Engineer: The target is a DUF2789 domain-containing protein from Pseudomonadota: MDTSPHNFAALFKQLGLPNSHQEIDAFLAAHRLADGQALADAPFWNAAQAEFLREALEEDSDWAEEVDELACRLSR

The starting binder is an antibody Fv: VH: QVQLVQSGAEVKKPGASVKVSCKASGYTFTDHFINWMRQAPGQGLEWMGWIYPKDGGTTYADKFQGRVTFTLDTSISTAYMELSRLRSDDTAVYYCARSEVLEYTFSLDYWGQGTLVTVSS VL: DVVMTQSPLSLPVTLGQPASISCRSSQSVTSGVGVSNLHWYLQKPGQSPQLLIYLASNRYSGVPDRFSGSGSGTDFTLKISRVEAEDVGVYYCMQTFDELRTFGQGTKLEIK

Modelled complex:
């Protein structure tokens, strides 16, 4: 199990989402970005989640890699 | 409309096992988790764990680890809870409930009607 | 495990008056972005529980607007602005912040 402070499960926990492997897979299976849609603009985030995601990418935060991975997984 | 229908009441002796079914309808069975709870007479709700129908993955509450098993028959949209080595303090109403996934709440939005399991000598 | 403590455990109320139920957790159930993984259920006499409030403050579909939820961190409140006879039952909070979900002990609301 990944124990780093910034892993994919930790990102889900930060977003207020359940974060077991199965819960993450359920989220990713149920949600998809439209072609060309920015991650933070997706309709399934609340305002605080969207702002966190937007800031993480704009500020090149420690979360940027996990947020990019999330965007990739939701684009498939 | 979403519906969870559970199997009927059971009477068991100490040391036996019980298997309760939960048949889902009105939604895509593999989209949502199924949780199991129990409620002893006059007591509060107790979470036992969940199963994810898409891959069969489970999480069990520590109290039930080693005695409870969740299984599925996806061909009939049905989840099962089996509790083994029953004792008198396992007498309770057992509930299944769906975790809401599509709105990201994971709250328990639909519940079965409950199944009374009585364990007595 | 995250321990959820409700108060009061018994709540007699006069019809038409407000009611307030507290739920306190042993550790924060609010994420870094401020999402509270705390839900409220009502179990009416002889019935299965039903969802009232999800994520601390959102009313579930069909729940009357006299029900409201508030709070963050470790302290949460369910309020009923004007209690009706159909509101009788046991109210439970539940946290989904931790992998191992837990319920509060329940608050029994009765009409006095």
């Amino acid at each position: 199990m990944d124990t780093s402070p910034h892993n994919f499960a930790a990102l889900f926990k930060q977003l207020g989402l359940p974060n077991s492997h199965q819960e993450i897979d359920a989220f990713l299976a149920a949600h998809r970005l439209a072609d060309g849609q920015a991650l933070a603009d997706a309709p399934f985030w609340n305002a605080a989640q969207a702002e966190f995601l937007r800031e993480a990418l704009e500020e090149d935060s420690d979360w940027a890699e996990e947020v990019d991975e999330l965007a990739c997984r939701l684009s498939r | 409309q979403v519906q969870l229908v559970q199997s009927g009441a059971e009477v068991k002796k100490p040391g036996a096992s019980v298997k309760v079914s939960c048949k889902a309808s009105g939604y895509t069975f593999t989209d949502h988790f199924i949780n199991w709870m129990r409620q002893a007479p006059g007591q509060g709700l107790e979470w036992m764990g969940w199963i994810y129908p898409k891959d069969g993955g489970t999480t069990y509450a520590d109290k039930f680890q080693g005695r409870v098993t969740f299984t599925l028959d996806t061909s009939i949209s049905t989840a099962y809870m089996e509790l083994s080595r029953l004792r008198s303090d396992d007498t309770a109403v057992y509930y299944c409930a769906r975790s809401e996934v599509l709105e990201y709440t994971f709250s328990l939005d639909y519940w079965g009607q409950g199944t009374l399991v009585t364990v007595s000598s | 495990d995250v321990v959820m403590t409700q108060s009061p455990l018994s709540l007699p109320v006069t019809l038409g008056q407000p009611a307030s139920i507290s739920c306190r957790s042993s550790q924060s159930v609010t994420s870094g972005v401020g999402v509270s993984n705390l839900h409220w259920y009502l179990q009416k006499p002889g019935q299965s529980p039903q969802l009232l409030i999800y994520l601390a403050s959102n009313r579930y579909s069909g729940v009357p607007d006299r029900f409201s939820g508030s709070g963050s961190g470790t302290d949460f409140t369910l309020k009923i602005s004007r209690v009706e006879a159909e509101d009788v039952g046991v109210y439970y909070c539940m946290q989904t912040f931790d992998e191992l979900r837990t319920f509060g002990q329940g608050t029994k609301l009765e009409i006095k």

Where do they meet?

Analyst: The site spans target helices and loops, including Lys13 to Pro18, Gln22 to His31, and Ala48, Gln49 and Phe52. Binder residues carry H: or L: for the heavy or light chain, target residues have no prefix, and numbering is sequential along each chain. All structures and binding changes here are computed predictions, not observations.

Engineer: H:Phe33 in CDR-H1 rests against Gln22, Glu23 and Ala26. With H:p.Phe33Leu, does the binder hold on any differently?

Analyst: Yes, it is predicted to hold far less well. No reliable pose emerges, so I can only infer that this particular design depends on the ring's packing. The starting design remains the template, the best so far, on which each candidate builds.

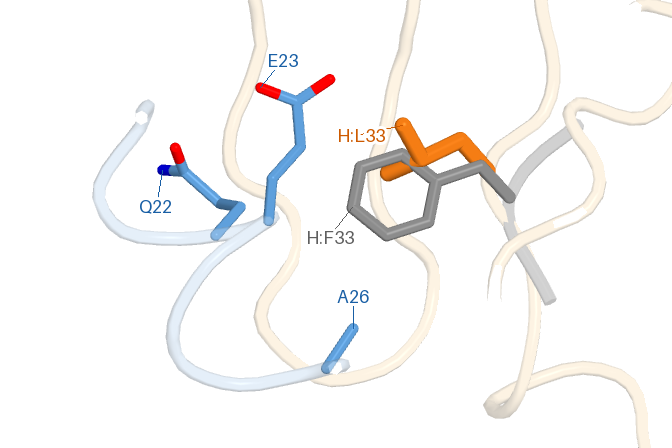
H:p.Phe33Leu, with the old side chain gray, the new one orange, and target Gln22, Glu23 and Ala26 blue. The close-ups each come from a single predicted structure, whose polar contacts are dashed; the description keeps to bonds found in a majority of the models.

Engineer: H:Tyr104 in CDR-H3 lies against Leu17 and Phe27. Does H:p.Tyr104Gln improve binding?

Analyst: Yes, in the prediction. Glutamine keeps both contacts and hydrogen-bonds to the Phe44 backbone, while H:Leu102 gains contact with Ala30. A slimmer side chain may fit this patch better. This candidate becomes the template.

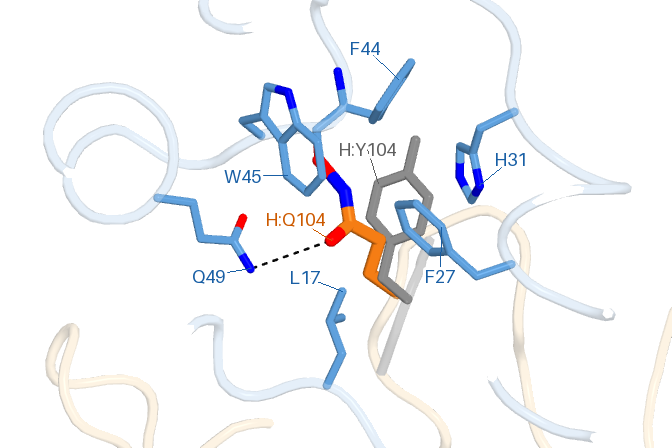
H:p.Tyr104Gln near target Leu17, Phe27 and Phe44.

Engineer: What does H:p.Phe33Ile mean for engagement, replacing the ring against Gln22, Glu23 and Ala26?

Analyst: Much weaker engagement is expected. There is no dependable pose to inspect, though isoleucine's branching near the backbone may fit this helix surface poorly. The template stands.

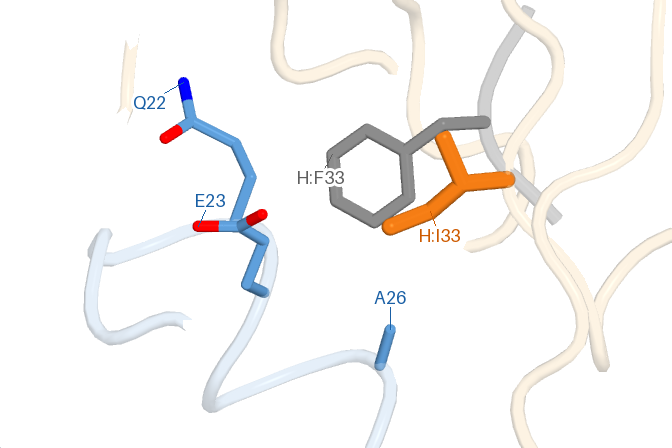
H:p.Phe33Ile beside target Gln22, Glu23 and Ala26.

Engineer: L:Arg101 in CDR-L3 forms a salt bridge with Glu23. Does binding go down after L:p.Arg101Phe?

Analyst: No, predicted binding stays about level. Phenylalanine only grazes Glu23, but H:Trp50 gains packing against Ser20, and L:Val35 against Gln49, which may offset the lost charge pair. The template keeps arginine.

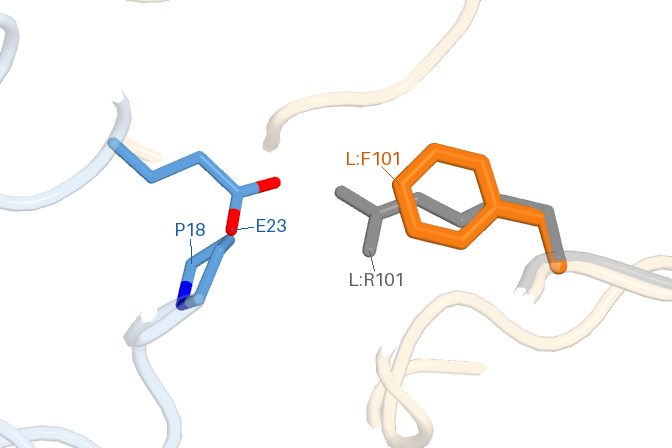
L:p.Arg101Phe with target Pro18 and Glu23.

Engineer: L:Ser31 in CDR-L1 hydrogen-bonds to the Gln14 backbone. Your verdict on L:p.Ser31Asp: tighter, looser or the same?

Analyst: Far looser, as modelled, with no trustworthy bound arrangement. Charged aspartate cannot donate a hydrogen bond as serine does, and may repel nearby backbone carbonyls. Serine stays.

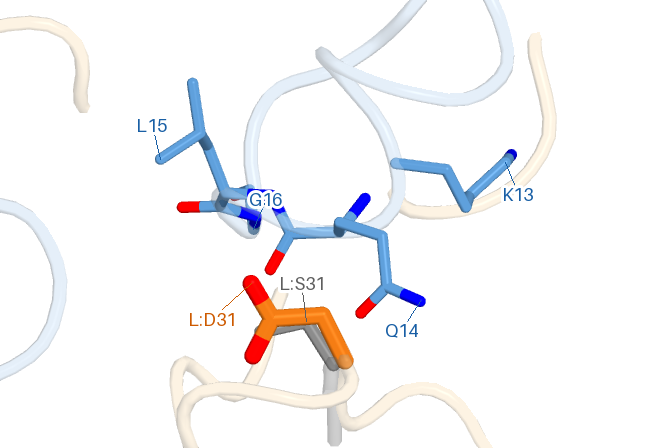
L:p.Ser31Asp beside target Lys13, Gln14, Leu15 and Gly16.

Engineer: H:Gln104 touches Leu17 and Phe27 and bonds to the Phe44 backbone. Gain, loss or no change from H:p.Gln104Pro?

Analyst: A predicted gain. Proline sits against Phe27 and His31 without the Phe44 hydrogen bond, so that bond appears dispensable. Its compact ring restricts the backbone and may hold the loop in a suitable shape. This is the new template.

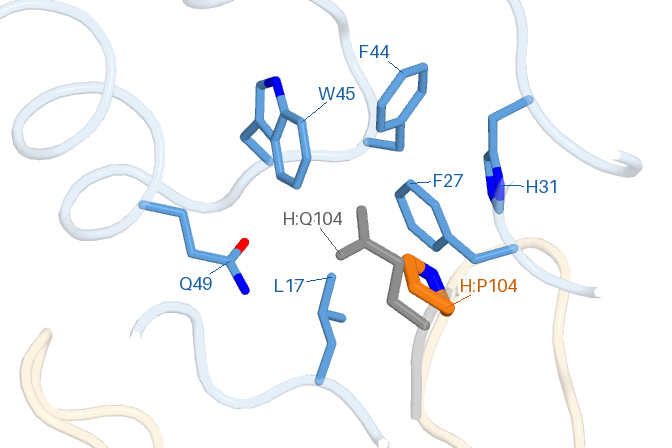
H:p.Gln104Pro near target Leu17, Phe27, His31 and Phe44.

Engineer: L:Val33 in CDR-L1 shares a backbone-to-backbone hydrogen bond with Gln14 and nestles among Gln14, Leu15, Ala48 and Phe52. Does L:p.Val33Asn alter the hold?

Analyst: Yes, the computed hold is far weaker. The binder cannot be placed with confidence. Burying a polar amide in this largely nonpolar patch is probably costly, and the template keeps valine.

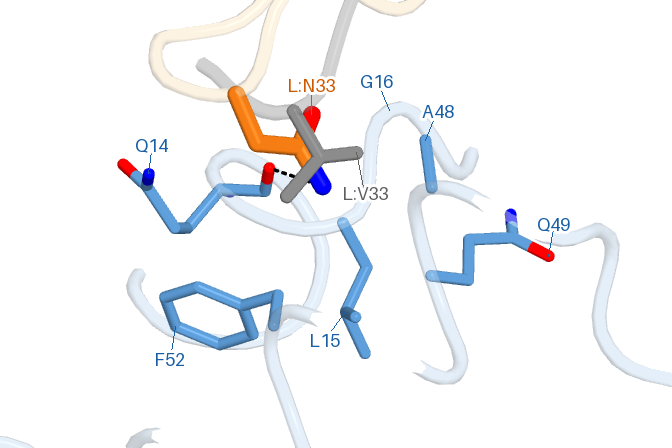
L:p.Val33Asn among target Gln14, Leu15, Ala48 and Phe52.

Engineer: Back at L:Arg101 and its salt bridge with Glu23, does L:p.Arg101Gln improve binding?

Analyst: No, it makes predicted binding worse. Neutral glutamine hardly reaches Glu23. A new hydrogen bond from the H:Val101 backbone to His31 apparently fails to compensate, so arginine stays.

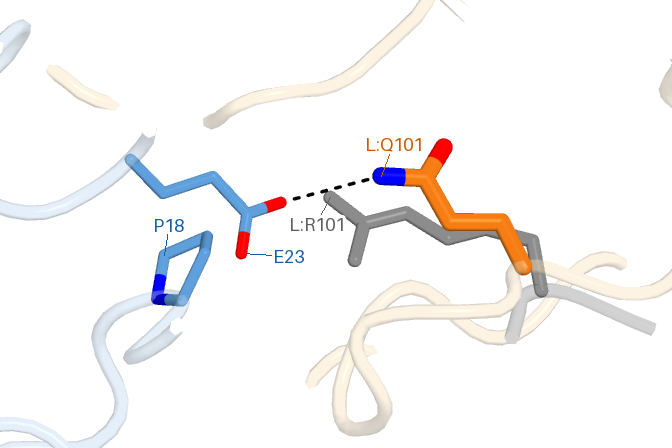
L:p.Arg101Gln with target Pro18 and Glu23.

Engineer: H:Pro104 rests on Phe27 and His31. What do you predict for engagement with H:p.Pro104Leu?

Analyst: Weaker engagement is expected. Leucine touches Leu17 and Phe44 as well as Phe27 and His31, so the contacts alone don't explain the loss. Compactness or loop shape may matter more here than extra contact. Proline stays.

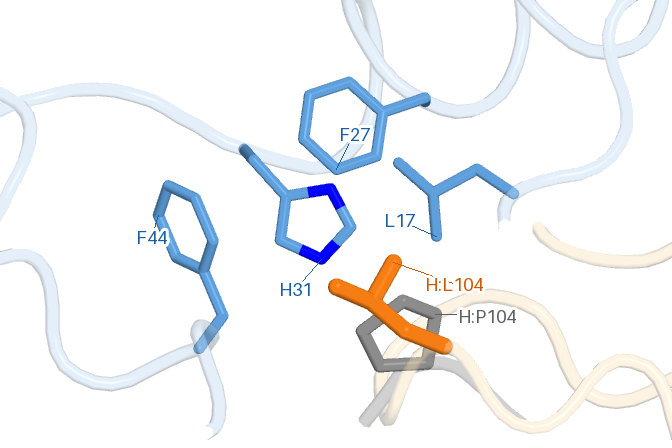
H:p.Pro104Leu among target Leu17, Phe27, His31 and Phe44.

Engineer: L:p.Val33Ala trims the side chain touching Gln14, Leu15, Ala48 and Phe52. Does binding drop?

Analyst: No, modelled binding is about the same. Alanine keeps the Gln14 backbone bond and the Phe52 contact. Elsewhere, L:Ser31 gains packing against Gln14, L:Val35 against Leu15, and H:Pro104 against Phe44, perhaps making up for the smaller side chain. The template is unchanged.

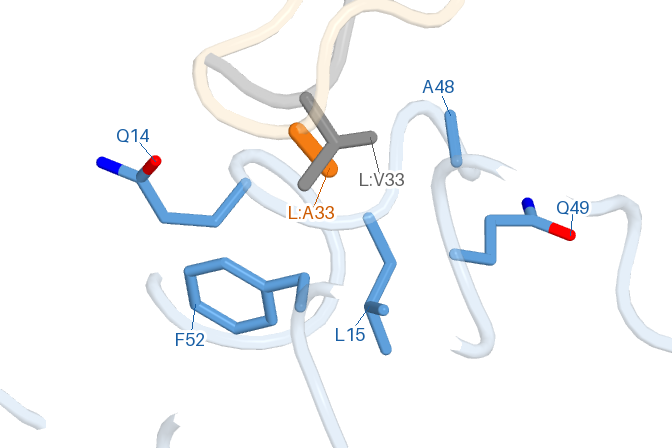
L:p.Val33Ala among target Gln14, Leu15, Ala48 and Phe52.

Engineer: L:p.Arg101Tyr replaces the arginine paired with Glu23. Tighter, looser or the same?

Analyst: Looser, by prediction. Tyrosine hydrogen-bonds to Glu23, which may be worth less than the salt bridge. It also lacks the added packing elsewhere that accompanies phenylalanine, possibly explaining why the two rings fare differently. Arginine is retained.

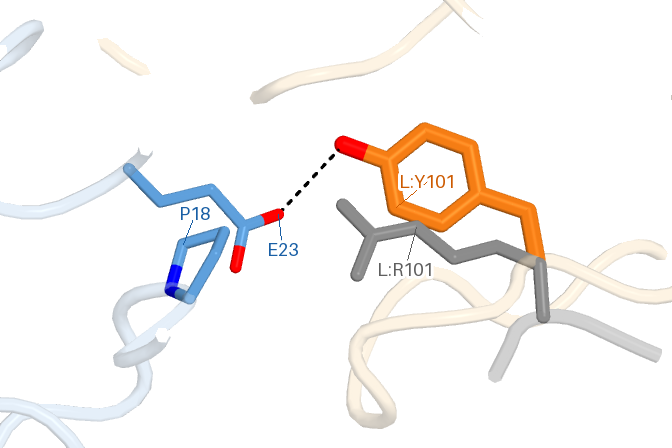
L:p.Arg101Tyr with target Pro18 and Glu23.

Engineer: H:Phe106 in CDR-H3 leans on Pro18. Is H:p.Phe106Ile a gain, a loss or no change?

Analyst: A computed loss. Isoleucine makes no consistent contact with the target. Aromatic faces pack well against proline rings, and the shorter side chain probably cannot reach. Phenylalanine stays.

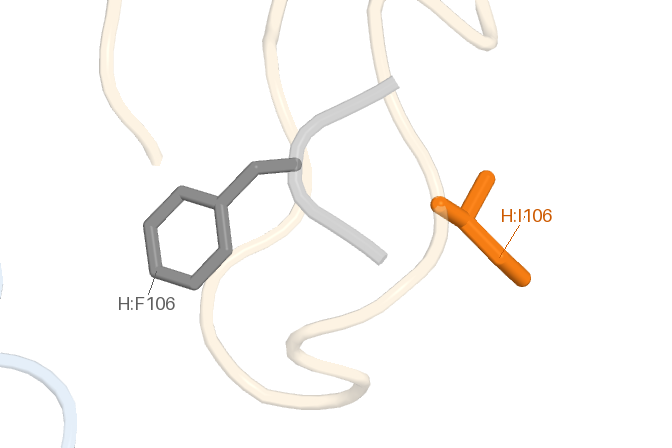
H:p.Phe106Ile, with the old binder laid onto the new pose and no target residue near enough to draw.

Engineer: In the current template, H:Phe33 touches Glu23 and Ala26. If we swap in H:p.Phe33Leu here, does the hold change?

Analyst: Yes, it is predicted to hold better, and this candidate becomes the template. Leucine touches only Glu23, which doesn't explain the gain. The same substitution fares far worse in the starting design, whose only difference is tyrosine instead of proline at H:104. I infer that CDR-H3 influences how the binder sits, and with it what fits at H:33.

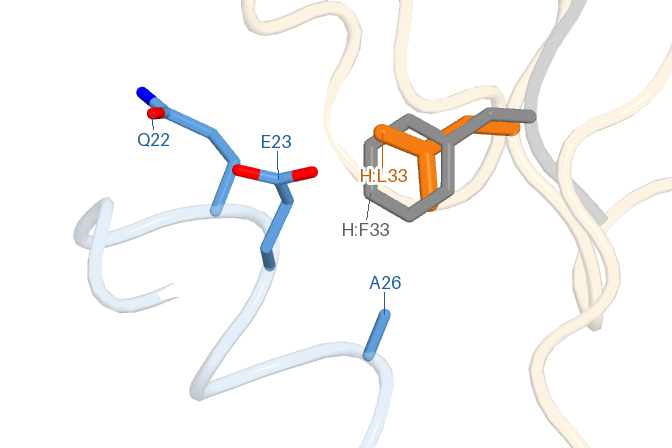
H:p.Phe33Leu beside target Gln22, Glu23 and Ala26.

Engineer: H:Gly57 in CDR-H2 just brushes Gln22. Does binding go down with H:p.Gly57Thr?

Analyst: Yes, predicted binding falls sharply. Threonine packs against Gln22, and H:Asp55 is no longer near the like-charged Asp25. Both look helpful, so the contacts don't account for the result. The loop may need a backbone shape that glycine adopts more easily. The template keeps glycine.

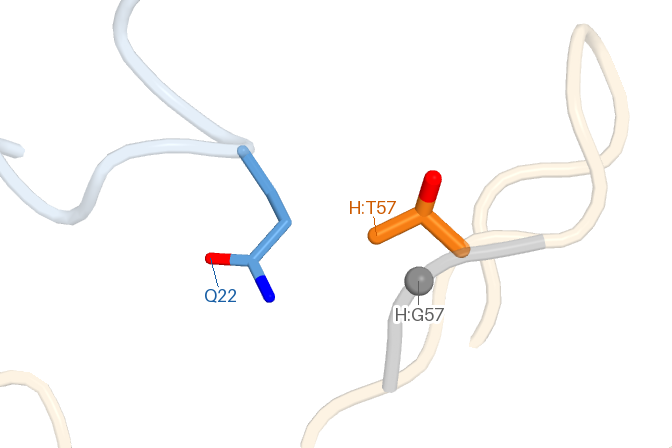
H:p.Gly57Thr beside target Gln22.

Engineer: H:Leu102 in CDR-H3 touches Ala30, and its backbone hydrogen-bonds to His31. What is the consequence of H:p.Leu102Glu for engagement?

Analyst: Stronger engagement is predicted. Glutamate keeps the backbone bond but gives up Ala30. Elsewhere, H:Tyr52 gains hydrogen bonds to Asp25 and the Ala26 backbone, H:Lys54 forms a salt bridge with Asp25, and the close approach of H:Asp55 to Asp25 disappears. A backbone bond between L:Gly32 and Gln14 is lost, as is the contact of L:Val33 with Ala48. The benefit seems indirect, perhaps a shift that seats CDR-H2 better. The substitution is carried forward.

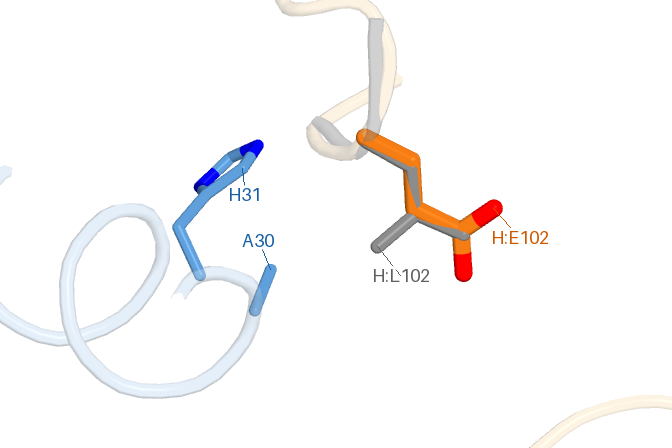
H:p.Leu102Glu beside target Ala30 and His31.

Engineer: Which design is best overall?

Analyst: The one combining H:p.Phe33Leu, H:p.Leu102Glu and H:p.Tyr104Pro with the original light chain. It is predicted to bind far better than the start, and its interface is modelled with confidence. Its sequence is: VH: QVQLVQSGAEVKKPGASVKVSCKASGYTFTDHLINWMRQAPGQGLEWMGWIYPKDGGTTYADKFQGRVTFTLDTSISTAYMELSRLRSDDTAVYYCARSEVEEPTFSLDYWGQGTLVTVSS VL: DVVMTQSPLSLPVTLGQPASISCRSSQSVTSGVGVSNLHWYLQKPGQSPQLLIYLASNRYSGVPDRFSGSGSGTDFTLKISRVEAEDVGVYYCMQTFDELRTFGQGTKLEIK

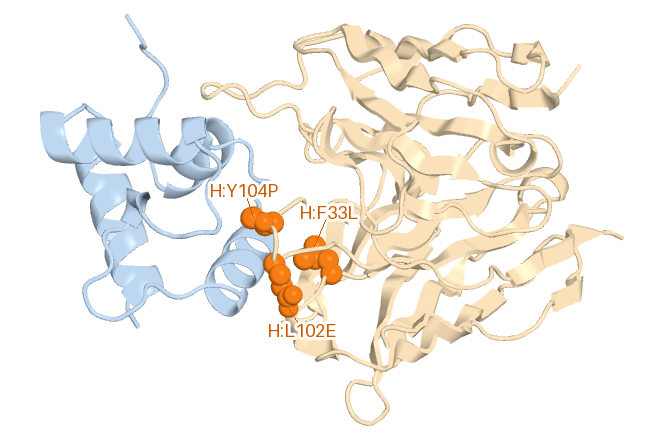
The whole final complex, with the target pale blue, the binder pale orange, and side chains that differ from the start as orange spheres.

Engineer: So what does this target want from a binder?

Analyst: In the light chain, the predictions favor hydrogen bonds to the target's backbone: L:Ser31 and the L:Val33 backbone to Gln14, and L:Asn37 to Gly16. L:33 suits a small nonpolar residue, valine or alanine. L:Arg101 pairs with Glu23, and of its replacements only phenylalanine keeps level.

In the heavy chain, they favor compact proline at H:104 against Leu17, Phe27 and His31, an aromatic ring at H:106 against Pro18, and glycine at H:57. Leucine is preferred at H:33 with that proline present. Glutamate is favored at H:102, alongside polar contacts from H:Tyr52 and H:Lys54 to Asp25. Those two residues, like H:Trp50, L:Val35, L:Asn37 and L:Phe97, contribute contacts but are never varied, so their preferences remain open.

The predictions argue against aspartate at L:31, asparagine at L:33, glutamine or tyrosine at L:101, threonine at H:57, isoleucine at H:106, and tyrosine or leucine at H:104. Isoleucine at H:33 is also disfavored, though it appears only with glutamine at H:104. Overall, they favor side chains that suit the surrounding loops over those that simply add contact.